Interviewer: What chemical problem does this site pose?

Designer: A binder has to meet acidic side chains and exposed backbone right beside a patch of prolines and aromatic rings. The target is a general stress protein with an FMN-binding split barrel domain, from Paracoccaceae. All structures and binding outcomes here are computed, and none has been measured.

Interviewer: The target sequence is: MKDVSHDKSARFWDAMEDVDGGMLGLATGPLIPMTPQVRDDGKDGKIYFLTADGNSLYVAATEGPKPARFVVADRGEGIWADIEGELAVENDKALIDEFWSPFAAAWFDDGKEDPDVRLMSFTPKTAEATLTDDNPLKFFYEMAKANVTDDKPDLDGWKGKIVF

The starting minibinder, 77 residues long, is: GRKLISRLNRKELRFSRNMLEAAFGPDGEYADSELAPAAKDLMRRIYGLVNDPDAVASDEELTDIFKSYKDIMQRAQ

How do they meet?

Designer: On binder helix 1, R7, K11 and R14 face the target's acidic E17, D18 and D20. Helix 3 lies along target P102, F103, A106 and W107. Each variant is compared with the reference, the best design so far.

Interviewer: What do the binder substitutions L8A and F66A do together?

Designer: They are predicted to be harmless, and the reference stays. Position 8 loses target S101, while position 66 releases P102 but still touches F103. Other binder residues gain or lose contact with that ring, so repacking may compensate for the smaller side chains.

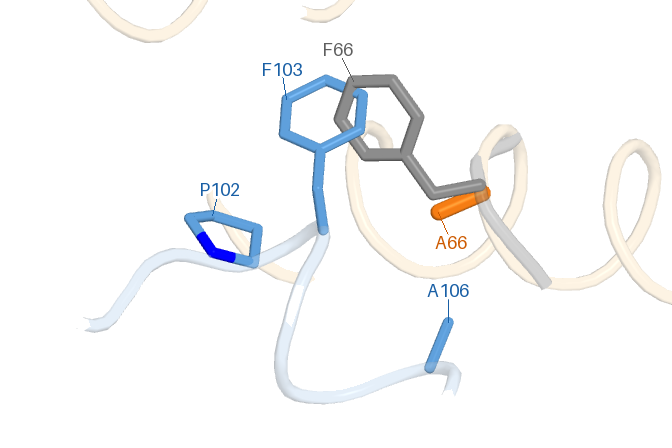
F66A beside target P102, F103 and A106, with the old side chain gray, the new one orange and target residues blue. Dashes in these pictures mark polar contacts in a single prediction; the text counts only contacts that most of the models share.

Interviewer: And E12H, on helix 1?

Designer: It comes out far ahead in the prediction and becomes the reference. Glutamate hydrogen-bonds to target S101 and rests against F103. Histidine gives up that bond but touches both T35 and F103, while binder N9 gains P102 and F15 gains T35. A largely neutral ring probably suits this aromatic neighborhood better than a carboxylate, which is costly to strip of water.

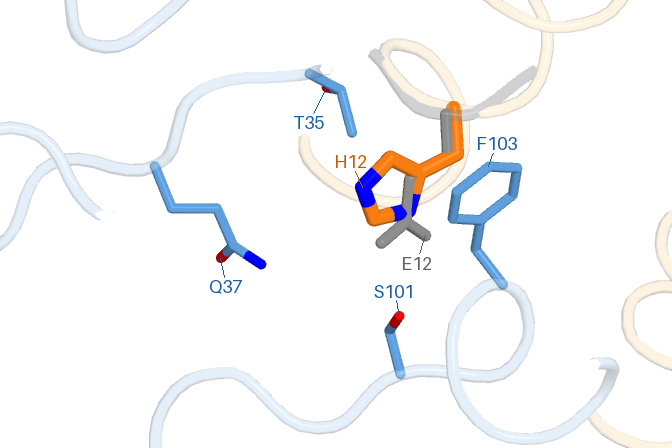
E12H with target T35, Q37, S101 and F103.

Interviewer: What about K11Y with Y69R?

Designer: Computed binding goes down sharply. In the reference, binder K11 hydrogen-bonds to the backbone of target E17 and P36, and binder Y69 leans on F103. The variant cannot be placed reliably, so its contacts are unknown. Losing either role could matter, and the pair does not separate them.

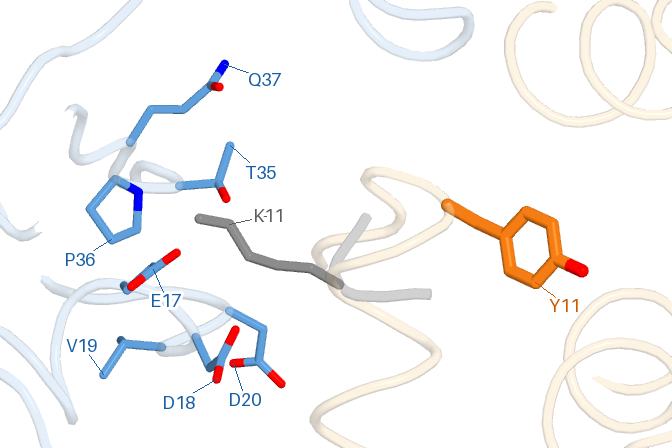
K11Y, with the variant laid onto the reference's pose, near target E17 to D20 and T35 to Q37.

Interviewer: How does L8H fare?

Designer: It is predicted to bind much worse. Leucine only grazes target Q37 and S101. The new histidine hydrogen-bonds to Q37, as binder H12 now does, while binder F15 loses T35. These contacts do not explain so large a drop, but they show that added hydrogen bonds guarantee nothing.

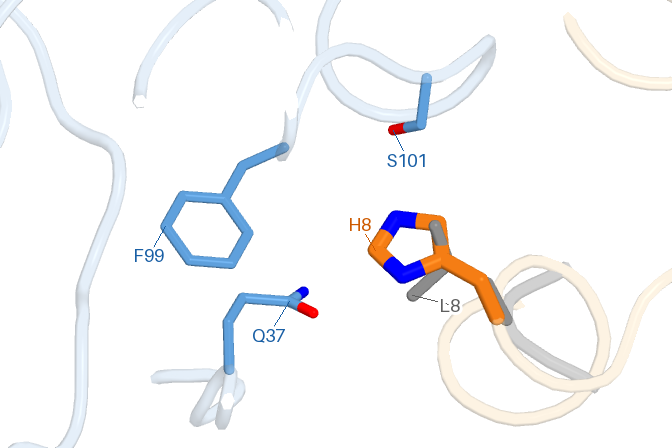
L8H with target Q37, F99 and S101.

Interviewer: And L8Q with R14K?

Designer: This pair is expected to enhance affinity, and both substitutions are carried forward. Q8 hydrogen-bonds to the backbone of target F99. K14 stays against target D20 without arginine's salt bridge, while binder N18 gains a hydrogen bond to D20 and H12 gains one to Q37. The rearranged polar contacts may help, though neither substitution can take the credit alone.

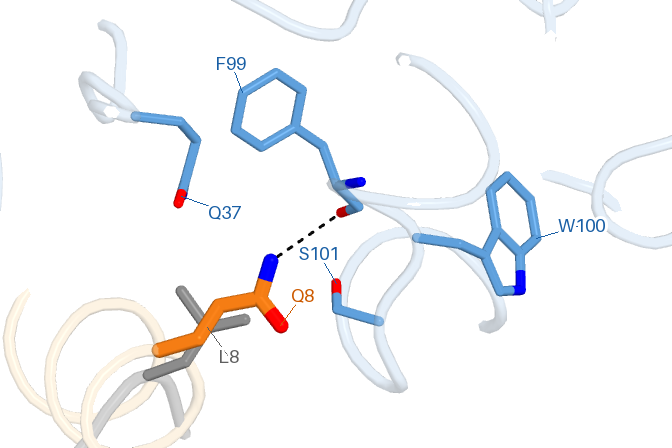
L8Q with target Q37, F99, W100 and S101.

Interviewer: What happens with Q8R?

Designer: It comes out behind in the prediction, so Q8 stays. Arginine trades the hydrogen bond to target F99 for packing there, bonds to the backbone of V38 and E98, and forms a salt bridge with E98. That looks richer, so the contacts alone give no explanation. Confining a long, charged side chain may cost more than it returns.

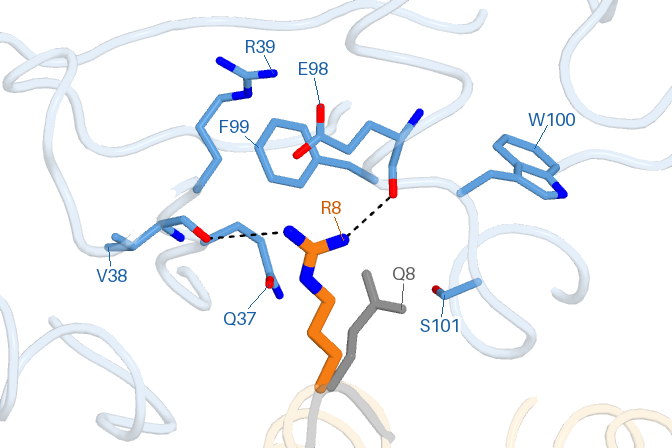
Q8R with target Q37 to R39 and E98 to S101.

Interviewer: And N9W, next along the helix?

Designer: That is predicted to be very harmful. Asparagine sits against target P102. Tryptophan touches S101 as well, but binder D59 loses P102 and R7 loses its packing on D18. The bulky ring may keep the helices from settling against the target.

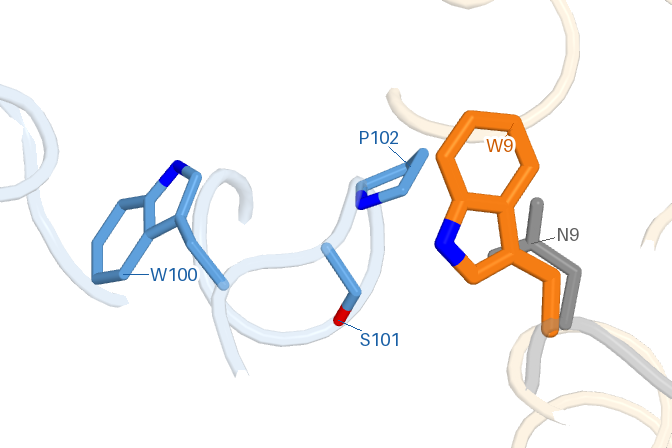
N9W with target W100, S101 and P102.

Interviewer: What about H12S with T63N?

Designer: Computed binding goes down. Serine keeps target F103 but loses histidine's contacts with T35 and Q37. On helix 3, position 63 exchanges packing on target A105 for a hydrogen bond to the P102 backbone. Serine may be too small for its space, although T63N could also contribute.

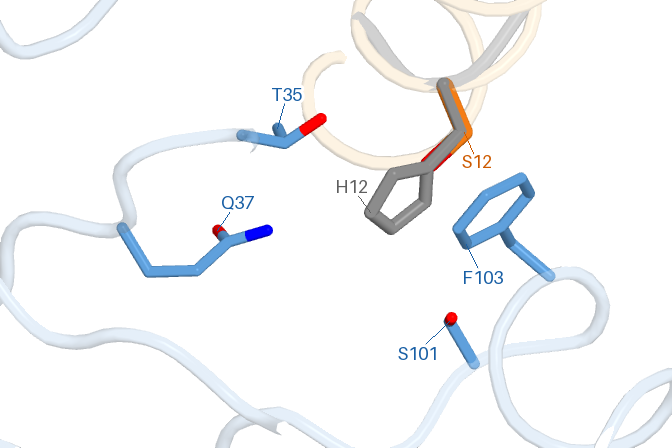
H12S with target T35, Q37, S101 and F103.

Interviewer: And H12E alone?

Designer: It is predicted to bind far worse. Glutamate recovers its hydrogen bond to target S101 and keeps F103, but T35 and Q37 are lost, and binder N9 leaves P102. This mirrors E12H and supports a preference for histidine here.

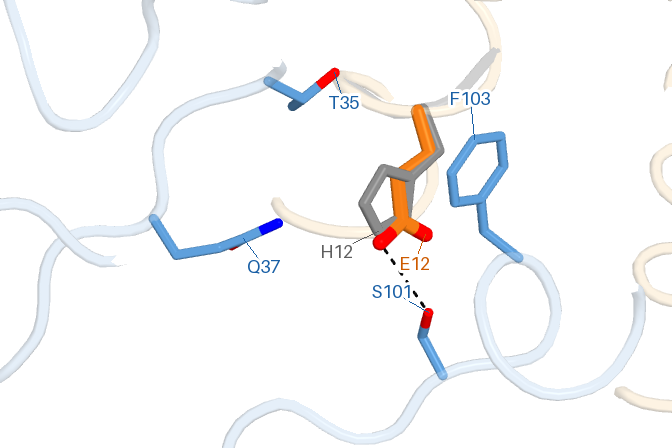
H12E with target T35, Q37, S101 and F103.

Interviewer: How does K11Y do alongside F15Q?

Designer: The pair comes out far behind in the prediction. Lysine's hydrogen bonds to the backbone of target E17, V19 and P36 give way to tyrosine resting on D20 and G21. Binder F15 covers target D20, P33, M34 and F103, whereas glutamine finds no lasting contact. The binder shifts, with R7 leaving E17 and D18 for target D74 and E77. Tyrosine cannot mimic an ammonium group among backbone carbonyls, and glutamine lacks a broad nonpolar face, so either loss could unseat the helix.

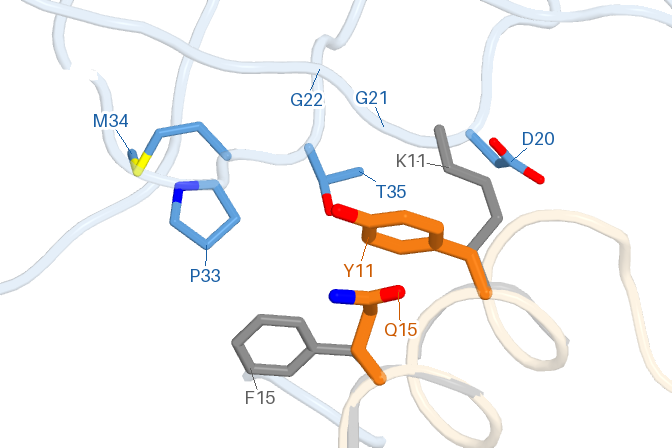
K11Y and F15Q, with the old binder laid onto the new pose, near target D20 to G22 and P33 to T35.

Interviewer: What does Q8M do?

Designer: Computed binding is about unchanged, and the reference keeps Q8. Methionine lies against target F99 instead of hydrogen-bonding to its backbone. That bond appears replaceable when another flexible, uncharged side chain of similar length takes over.

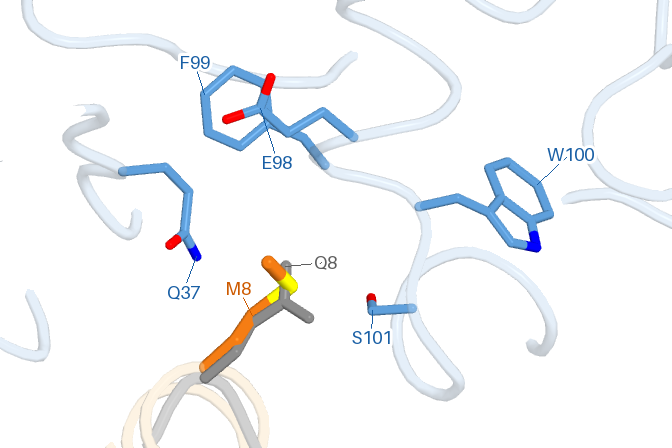
Q8M with target Q37 and E98 to S101.

Interviewer: And H12E with K70R?

Designer: Together they are expected to reduce affinity greatly. Arginine preserves lysine's hydrogen bond to the target A106 backbone and its contact with W107. Glutamate again swaps T35 and Q37 for S101, while binder Q8 loses F99 and N9 loses P102. H12E alone produces a large predicted drop, so this says little about K70R.

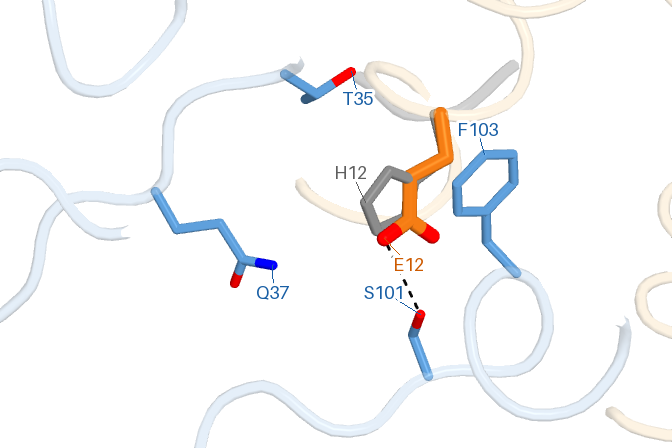
H12E with target T35, Q37, S101 and F103.

Interviewer: What about Y47D, on helix 2?

Designer: It is predicted to be helpful and joins the reference. Neither side chain makes lasting contact with the target. Elsewhere, binder F15 gains T35, while R7 loses packing on D18, K11 its bond to V19, and H12 its bond to Q37. The effect is presumably indirect, and these contacts do not account for it.

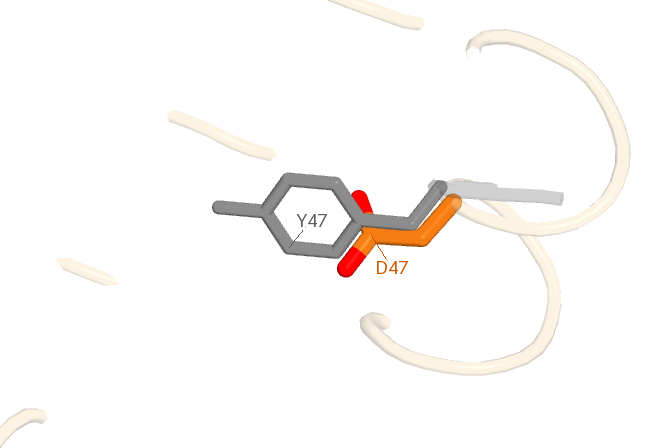
Y47D, with no target residue close enough to be drawn.

Interviewer: How does N9Y fare?

Designer: Computed binding goes down steeply. Like tryptophan, tyrosine adds target S101 to asparagine's contact with P102, and here binder H12 also gains a hydrogen bond to S101. With both aromatics faring badly, position 9 seems to have little room for a large ring.

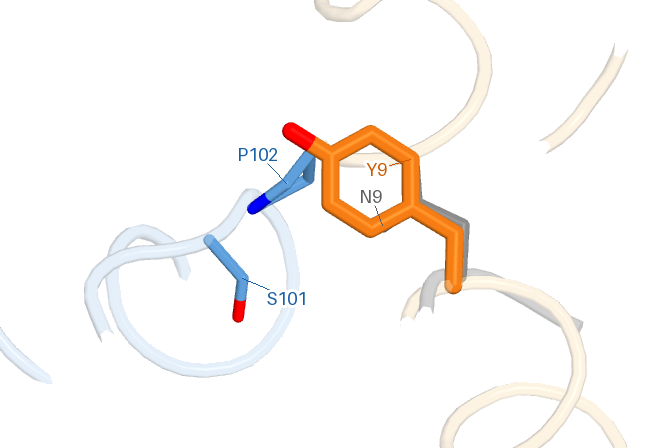
N9Y with target S101 and P102.

Interviewer: And K70Q, on helix 3?

Designer: It is predicted to bind much worse. Glutamine still touches target W107 but loses the hydrogen bond to the A106 backbone. Lysine's reach and positive charge probably suit that carbonyl, near the end of a target helix.

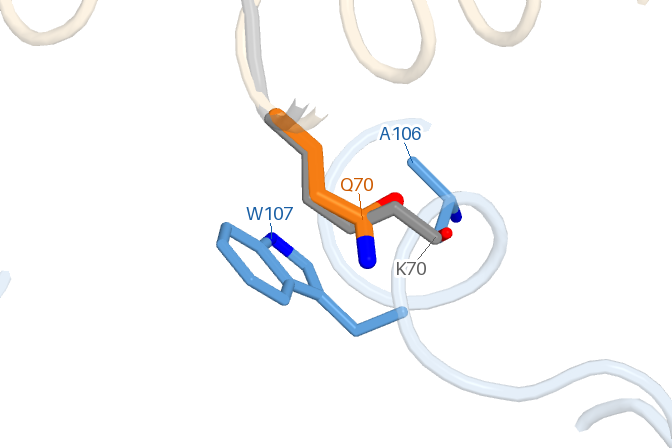
K70Q with target A106 and W107.

Interviewer: Which design is best overall?

Designer: The one carrying L8Q, E12H, R14K and Y47D. It comes out far ahead of the start in the prediction, with a confidently modelled interface. Its sequence is: GRKLISRQNRKHLKFSRNMLEAAFGPDGEYADSELAPAAKDLMRRIDGLVNDPDAVASDEELTDIFKSYKDIMQRAQ

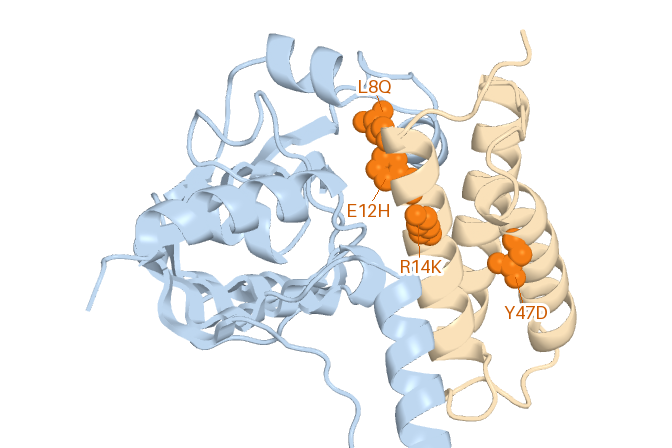
The whole final complex, with the target pale blue, the binder pale orange and side chains that differ from the start as orange spheres.

Interviewer: So what does this target want from a binder?

Designer: On helix 1, the predictions favor histidine at 12 against target T35 and F103, a modest side chain such as asparagine at 9 against P102, and flexible, uncharged glutamine or methionine at 8 beside F99. Binder R7, K14 and N18 meet the acidic stretch, K11 bonds to exposed backbone, and F15 spreads over P33, M34 and F103, though K11 and F15 are only changed in paired substitutions.

On helix 3, they favor lysine at 70 reaching the target A106 backbone. Binder F66 and Y69 lie against F103, although F66A is tolerated alongside L8A. Away from the interface, they prefer aspartate to tyrosine at 47.

They disfavor glutamate at 12, large aromatics at 9, histidine or arginine at 8, glutamine at 70, and both pairs containing K11Y. Several of those variants add contacts, so a side chain's size and charge seem a better guide than how much it touches.